Shaping a nanobody against CutA

A glutamine sits in a loop of the divalent-cation tolerance protein CutA, just after a histidine, a proline and a tyrosine. Its side chain can both give and accept hydrogen bonds, and it lies within the patch that our starting nanobody covers. Nothing here is measured at the bench: all structures and binding effects are computational predictions.

The target, CutA: MYLTVFCTVPDLETARRIARTLVHEELAACVNLLPGLTSVYRWQGQVEESSELLLIIKTRQERYPALEARIKALHPYQVPEIIALAIEQGSMSYLDWISESTGTGGVGG

The starting nanobody: QVQLVESGGGLVQAGGSLRLSCAASGRTISIIAMGWFRQAPGKEREFVAAIFWSTGNTYYADSVKGRFTISRDNAKNTVYLQMNSLKPEDTAVYYCAALNNPRGSVFSDRYDYWGQGTQVTVSS

Predicted structure:
């Protein structure tokens, strides 16, 4: 099963660091960095707004636990937004590329 | 209701070292992260380093990475900034800060509590 994972980050430097790490370590096939996000939320009884970027992460289900752990280790929030959606349908060649790009799950030598 | 007191600043020659301390008191259980910021005359306050209280994960500005080390002593509610290989451009007032928001960025200067600052002067 293939996943699209959404993760929000506070700035471009964080976005690039996380994205490059996930791709380099084969935890994700691709990460899109989408700027221009305004997040609205409640904190200590007040409605607040902040500027963020959205990471759109493509991976397979087997890699998700390691992907989440790696994001948490790099993310400057203690409680980062990390949510996954199952990809119900996709281009077969693209989905195959996700599998190729996220390794084979470490079959031992 | 968190109070922060910095110490350890002073005058040092380029290439030297200093260790800053920041002791937190009051309602310290709410602290998520502690950070160091600095402000040189005529410049904006900038992020230096931060550490998450529970995990010990650390973060550094590129300009200090490899030279500065942030650490914590949870039993004493204290964070430290070990500053090695100091350069004249490190001259600034250094501020300790505490962050309570678990969805706040450690890089942002929107920390909830701030110390009074301690002067660090690096002579050439």
């Amino acid at each position: 099963m293939y996943l699209t994972v959404f993760c929000t980050v506070p700035d471009l430097e964080t976005a690039r660091r996380i994205a490059r790490t996930l791709v380099h370590e084969e935890l994700a096939a691709c990460v899109n960095l989408l700027p221009g996000l305004t997040s609205v939320y409640r904190w200590q009884g007040q409605v607040e707004e902040s500027s963020e970027l959205l990471l759109i992460i493509k991976t397979r289900q087997e890699r998700y636990p390691a992907l989440e752990a790696r994001i948490k280790a790099l993310h400057p929030y203690q409680v980062p937004e990390i949510i996954a959606l199952a990809i119900e349908q996709g281009s077969m060649s693209y989905l195959d590329w996700i599998s190729e790009s996220t390794g084979t799950g470490g079959v031992g030598g | 209701q968190v109070q922060l007191v910095e110490s350890g600043g002073g005058l040092v020659q380029a290439g030297g070292s200093l260790r800053l301390s920041c002791a937190a008191s009051g309602r310290t259980i709410s602290i998520i992260a502690m950070g160091w910021f600095r402000q040189a005359p005529g410049k904006e306050r900038e992020f230096v380093a931060a550490i998450f209280w529970s995990t010990g994960n650390t973060y550094y500005a590129d300009s200090v990475k490899g030279r500065f080390t942030i650490s914590r002593d949870n039993a004493k509610n204290t964070v430290y900034l070990q500053m090695n290989s100091l350069k004249p451009e490190d001259t600034a007032v250094y501020y300790c800060a505490a962050l309570n928001n678990p969805r706040g960025s450690v890089f942002s200067d929107r920390y909830d509590y701030w110390g009074q600052g301690t002067q660090v002067t690096v002579s050439s």

Numbering runs sequentially along each chain, with no antibody scheme applied. The glutamine is the target's Gln78, and the nanobody reaches the site with all three binding loops, CDR1 to CDR3. Substitutions are always in the binder, and the residues they touch belong to the target. Each trial is compared with the baseline, the best design up to that point.

Trial 1. Pro102 goes to Gln and Arg103 to Ile, both in CDR3. The proline rests against Trp43 and Val79 and pairs its backbone with Gln78 and Val79, while the arginine hydrogen-bonds to Val79's backbone. Checked in silico, this looks like a major downgrade. No reliable pose emerges, perhaps because the proline's rigid ring helps hold the loop in shape for pairing.

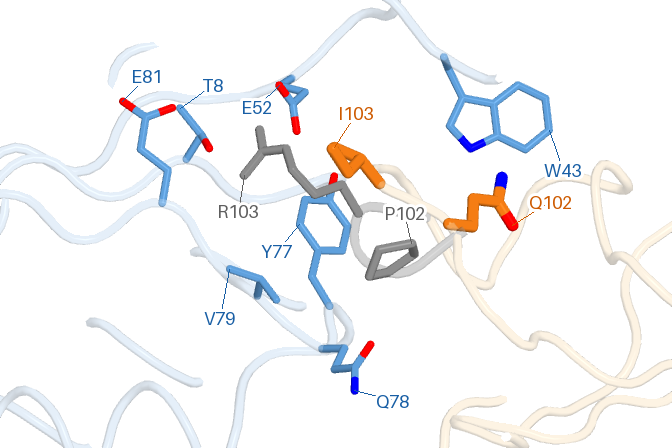
Pro102 to Gln and Arg103 to Ile near Trp43, Gln78 and Val79, with old side chains gray, new ones orange and target residues blue. These views use one predicted model apiece and draw its polar contacts as dashes; the text follows the consensus of the predictions, so the two can differ.

Trial 2. Phe52 goes to Asn in CDR2, with Asn101 to Arg and Phe107 to Glu in CDR3. The old residues lie against Tyr77 and Gln78, Trp43, and Pro76, respectively. Predicted affinity worsens sharply. The binder cannot be placed with confidence. Swapping two aromatic rings for polar groups plausibly costs nonpolar contact, though the arginine may contribute too.

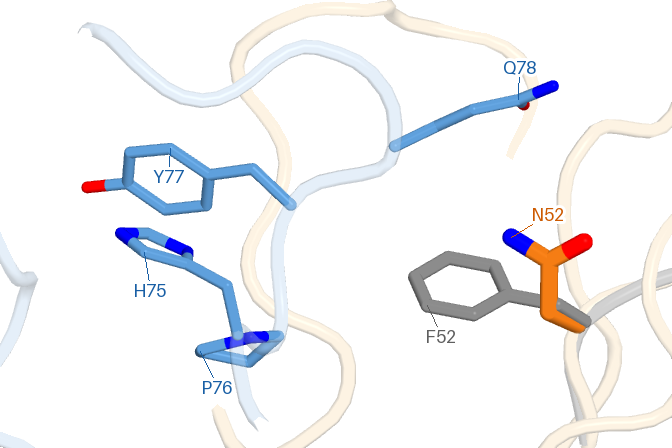
Phe52 to Asn, laid onto the earlier design's pose, beside Pro76, Tyr77 and Gln78.

Trial 3. Ile32 goes to Ser in CDR1 and Asn100 to Leu in CDR3. The isoleucine leans on Gln78, and the asparagine only grazes Trp43. The variant's affinity is estimated to be higher than the baseline's. Ser32 keeps its contact with Gln78 and adds a hydrogen bond, Leu100 brushes Trp43 and Gln44, and the binder's Arg103 gains a salt bridge to Glu81. A small hydroxyl may suit the glutamine's amide, but the credit cannot be divided. Both substitutions carry forward.

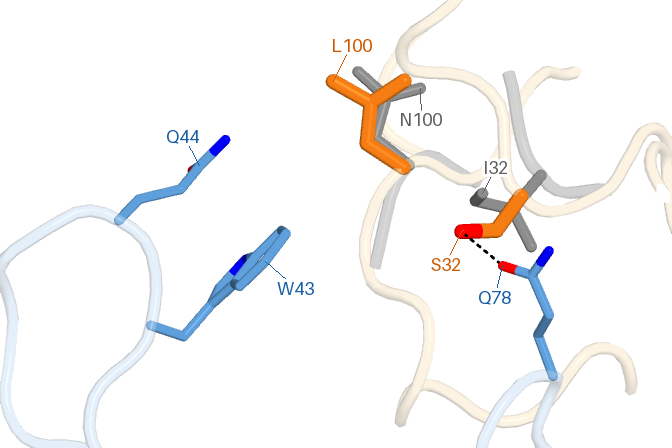
Ile32 to Ser and Asn100 to Leu, with Trp43, Gln44 and Gln78.

Trial 4. Ser32 goes to Trp, Ser54 to Val and Val106 to Ala. Both serines hydrogen-bond to Gln78, and the valine meets Pro76 through packing and a backbone hydrogen bond. With these in place, the target is predicted to be engaged far worse than by the baseline. There is no dependable pose to inspect, but tryptophan may be too large for the space beside Gln78.

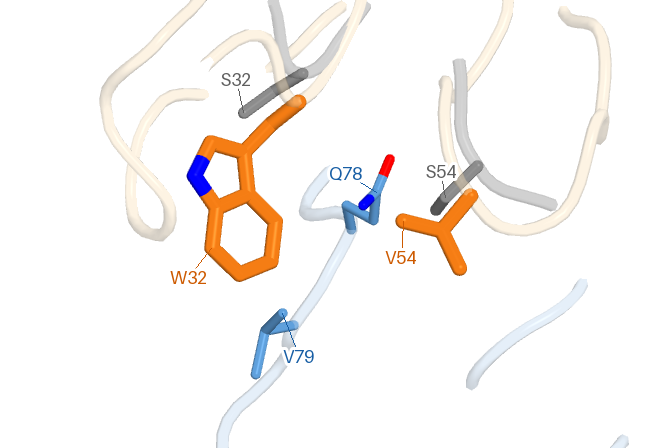
Ser32 to Trp and Ser54 to Val near Gln78 and Val79.

Trial 5. Tyr59 goes to Phe, Gly104 to Arg and Ser105 to Thr. The tyrosine lies on His75 and Pro76 and hydrogen-bonds to His75's backbone; the glycine skims Pro76 and Tyr77; the serine touches Pro10 and Tyr77. The computed verdict is an improved binder. Phe59 gives up the hydrogen bond but reaches Leu74, Arg104 forms a salt bridge with Glu48, and Thr105 adds Pro76. The binder's Asn101 also gains a hydrogen bond to Tyr41. Broader packing and the new charge pair probably help, and all three substitutions join the baseline.

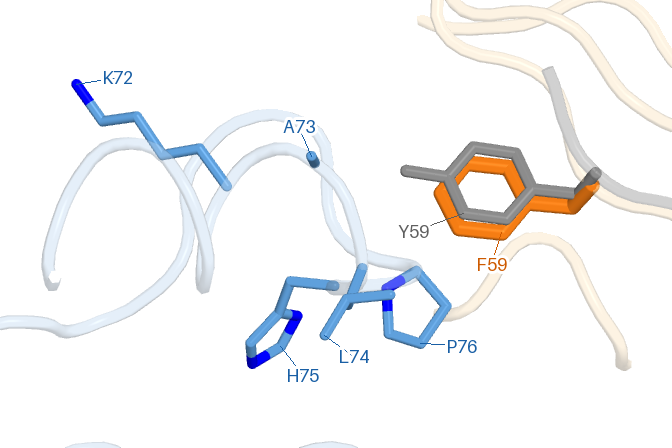
Tyr59 to Phe beside Leu74, His75 and Pro76.

Trial 6. Arg103 goes to Glu and Thr105 to Val. The arginine contacts Val79 and pairs with Glu81, while the threonine nestles against Pro10, Pro76 and Tyr77. In silico, the pair looks like a severe downgrade, with no credible pose. Placing a negative charge near Glu81 could cause repulsion, and losing the threonine's hydroxyl may also matter.

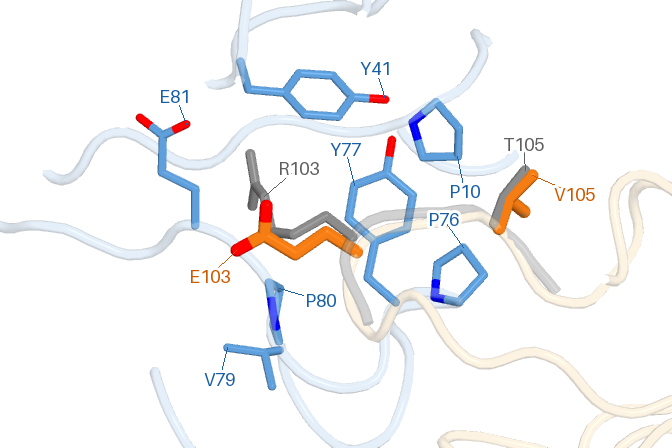
Arg103 to Glu and Thr105 to Val, with Pro10, Pro76, Tyr77, Val79 and Glu81.

Trial 7. Ser54 goes to Leu, Thr55 to Ser and Arg103 to Phe. The serine hydrogen-bonds to Gln78, the threonine hardly reaches it, and the arginine holds Val79 and Glu81. Predicted affinity is about maintained, and the baseline stays. Leu54 only brushes Gln78, Ser55 has no lasting contact, and Phe103 settles against Tyr41, Trp43 and Val79. Aromatic packing may offset the lost polar bonds, so position 103 apparently need not be positive.

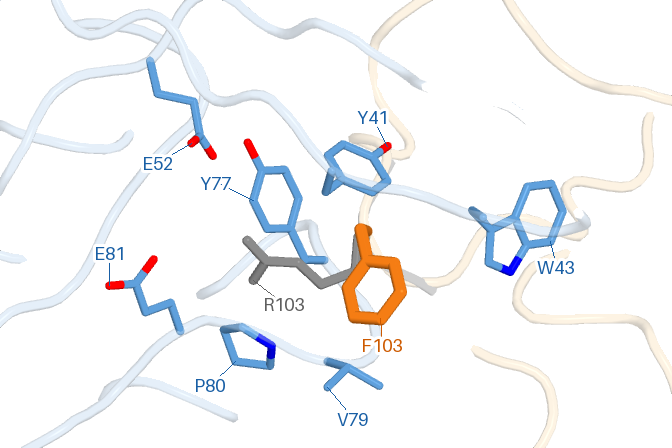
Arg103 to Phe among Tyr41, Trp43, Val79 and Glu81.

Trial 8. Asn57 goes to Val, Asn101 to Leu and Pro102 to Ile. Asn57 skims Lys72 and Ala73, Asn101 bonds to Tyr41 and touches Trp43, and Pro102 contacts Trp43, Gln78 and Val79. Affinity is estimated to be far below the baseline's, and the pose is unresolved. The CDR3 pair is the likelier cause, since it removes both a hydrogen-bonding amide and the proline's constraint.

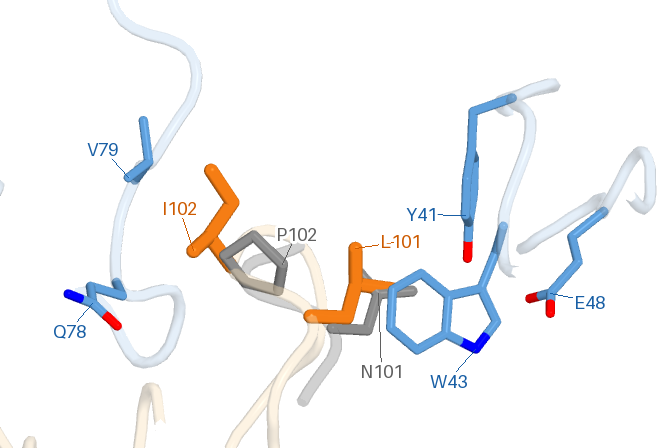
Pro102 to Ile and Asn101 to Leu near Tyr41, Trp43, Gln78 and Val79.

Trial 9. Phe52 goes to Leu, Ser54 to Leu and Asn57 to Val, all in CDR2. The phenylalanine spans Pro76, Tyr77 and Gln78, the serine bonds to Gln78, and the asparagine lightly touches Lys72 and Ala73. With these in place, the model has the target engaged better than by the baseline. Leu52 keeps Tyr77 and Gln78, Leu54 packs against Gln78, and Val57 sits on Ala73. The binder's backbone now hydrogen-bonds to Gln78 at both Trp53 and Leu54. Leu54 and Val57 each appeared earlier without an overall gain, so the smaller residue at 52 may be letting the loop settle. All three are kept.

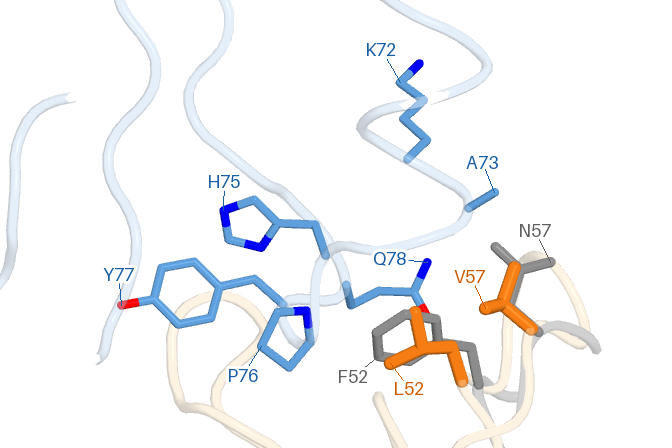
Phe52 to Leu and Asn57 to Val, with Ala73, Pro76, Tyr77 and Gln78.

Trial 10. Leu54 goes to Tyr, Val106 to Ala and Phe107 to Pro. The leucine contacts Gln78, and the other two cover Pro76. The predicted verdict is a badly impaired binder. Tyr54 keeps the leucine's contacts and Pro107 still touches Pro76, but Ala106 retains only its backbone bond, and the binder's Phe59 loses Leu74. Thinner cover over Pro76 is a plausible cause, although the binder's Leu52 now reaches it.

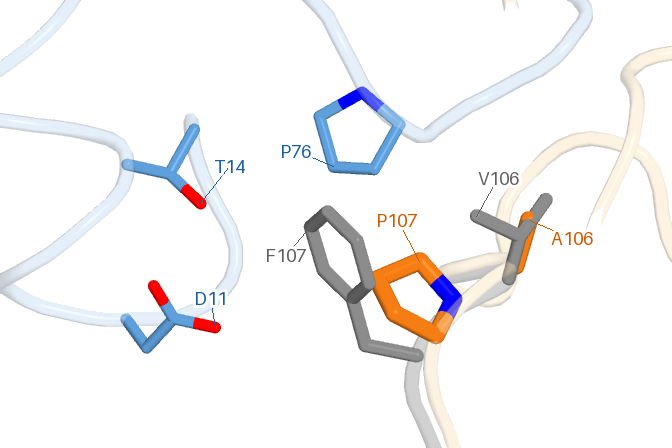
Phe107 to Pro and Val106 to Ala near Asp11, Thr14 and Pro76.

Trial 11. Trp53 goes to Ser and Phe59 back to Tyr. The tryptophan's backbone bonds to Gln78, and the phenylalanine lies across Leu74, His75 and Pro76. Checked in silico, this looks like a large downgrade. Ser53 scarcely meets Gln78, while Tyr59 trades its packing on Leu74 and His75 for hydrogen bonds to their backbones. The tryptophan may support the loop shape that presents its backbone to Gln78, though the two effects are not separated.

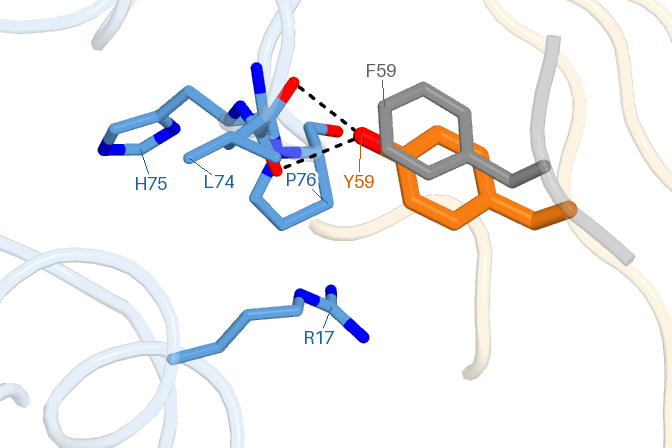
Phe59 to Tyr beside Arg17, Leu74, His75 and Pro76.

Trial 12. Ser32 goes to His, Leu100 to Asp and Pro102 to Tyr. Ser32 now simply rests on Gln78, Leu100 brushes Trp43 and Gln44, and Pro102 sits against Trp43, Gln78 and Val79. Predicted affinity drops steeply, and no trustworthy pose is found. Crowding at 32, the new charge at 100 and the missing proline are all possible reasons.

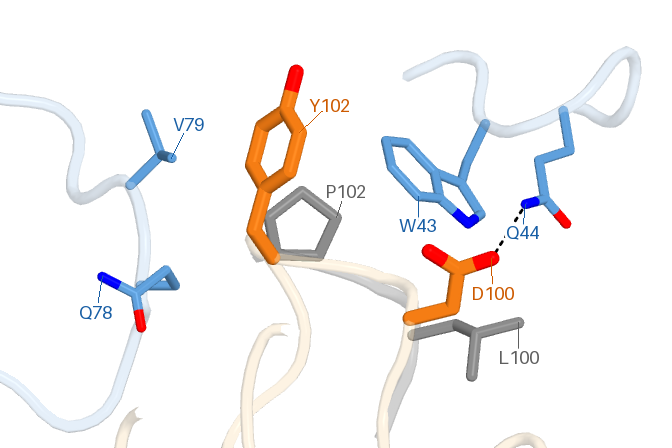
Pro102 to Tyr and Leu100 to Asp, with Trp43, Gln44, Gln78 and Val79.

Trial 13. Ser32 goes to Ala and Thr105 back to Ser. The former touches Gln78, the latter Pro10, Pro76 and Tyr77. Affinity is estimated to be close to that of the baseline, which stays. Both replacements keep those contacts, suggesting that small size matters more than a hydroxyl at 32 and that the threonine's methyl is dispensable.

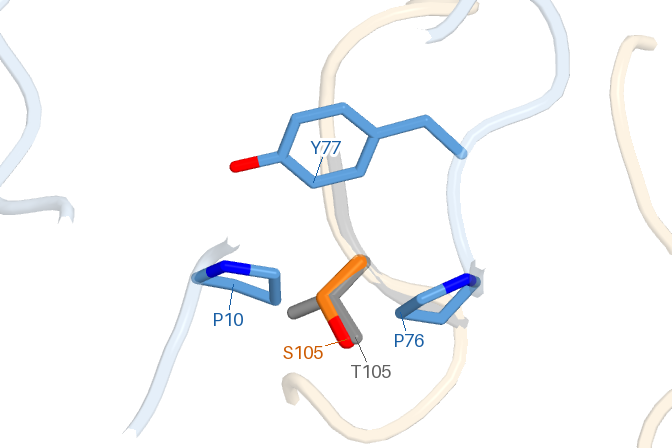
Thr105 to Ser against Pro10, Pro76 and Tyr77.

Trial 14. Leu54 goes to Met, Phe59 to Trp and Leu100 to Tyr. The old residues meet Gln78, the Leu74 to Pro76 stretch and, faintly, Trp43 and Gln44. With these in place, predicted engagement is worse than the baseline's. Met54 and Trp59 keep the same partners, and Tyr100 grazes only Trp43. The contacts do little to explain the loss.

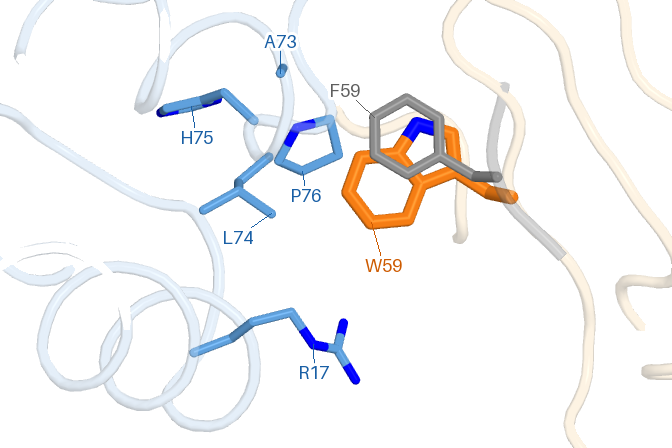
Phe59 to Trp near Arg17, Leu74, His75 and Pro76.

Trial 15. Leu52 goes to Ile and Leu54 to Tyr. The first packs against Tyr77 and Gln78, and the second touches Gln78 and bonds to it through the backbone. The computed verdict is an impaired binder. Ile52 loses Tyr77, the backbone bonds from 53 and 54 to Gln78 disappear, and the binder's Thr105 slips off Pro76. Tyr54 kept its bond in trial 10, so isoleucine's branching close to the backbone may be what unsettles the loop.

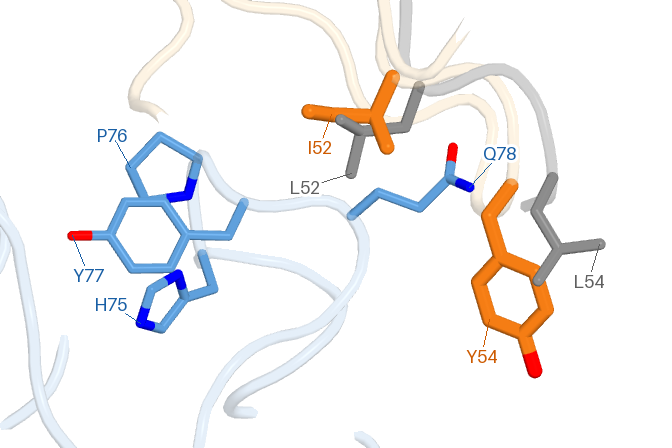
Leu52 to Ile and Leu54 to Tyr, with Pro76, Tyr77 and Gln78.

Trial 16. Ser32 goes to Tyr, Phe59 to Ile and Phe107 to His. The serine touches Gln78, Phe59 covers Leu74 to Pro76, and Phe107 lies on Pro76. In silico, this looks like a heavy downgrade, without a convincing pose. Bulk at 32 and the loss of both phenyl rings around Pro76 could each be responsible.

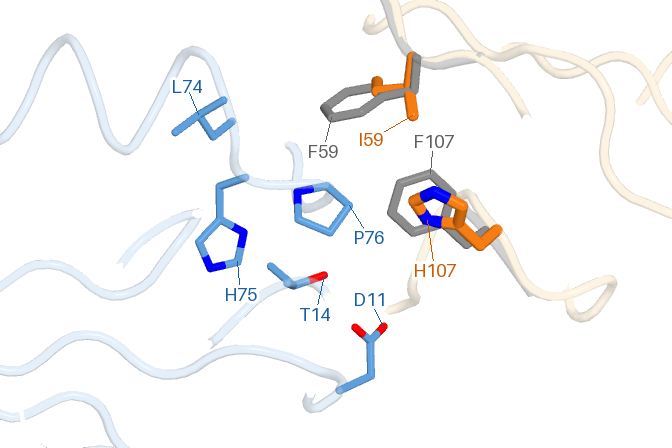
Phe59 to Ile and Phe107 to His, laid onto the earlier design's pose, near Leu74, His75 and Pro76.

The best design is the one from trial 9, predicted to bind far better than the start, with a confidently modelled interface. It carries Ser32, Leu52, Leu54, Val57, Phe59, Leu100, Arg104 and Thr105.

Its sequence: QVQLVESGGGLVQAGGSLRLSCAASGRTISISAMGWFRQAPGKEREFVAAILWLTGVTFYADSVKGRFTISRDNAKNTVYLQMNSLKPEDTAVYYCAALLNPRRTVFSDRYDYWGQGTQVTVSS

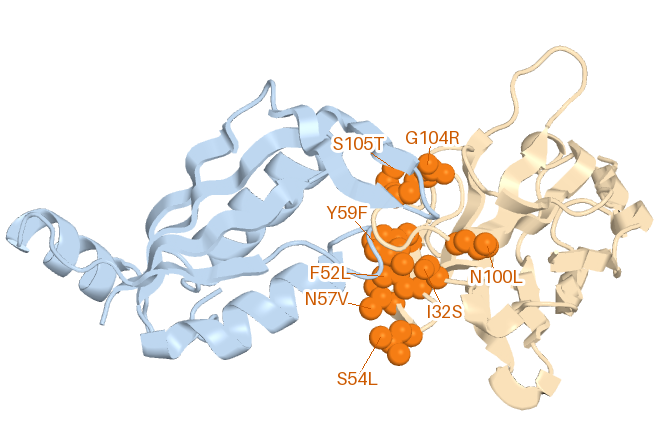
The final complex, with the target pale blue, the binder pale orange and side chains that differ from the start as orange spheres.

So what does CutA want? The predictions favor a binder that wraps the target's loop from Leu74 to Val79 with backbone hydrogen bonds and close nonpolar packing. Around Gln78, that means a small Ser or Ala at binder position 32, with Leu52, Trp53 and Leu54 in CDR2. Val57 covers Ala73, while Phe59, Val106 and Phe107 enclose Pro76, helped by Thr or Ser at 105. On the target's strands, the binder's Asn101 bonds to Tyr41, Pro102 meets Trp43 while pairing with the loop's backbone, and Arg104 answers Glu48. Position 103 appears to accept Arg or Phe, and in the final design its arginine simply packs against Tyr41.

The predictions argue against bulk at 32, Ile or Asn at 52, an acid at 103, replacing Asn101 or Pro102, and stripping the nonpolar cover from Pro76. Every trial combines substitutions, so these preferences are inferred from groups of changes and remain to be tested singly.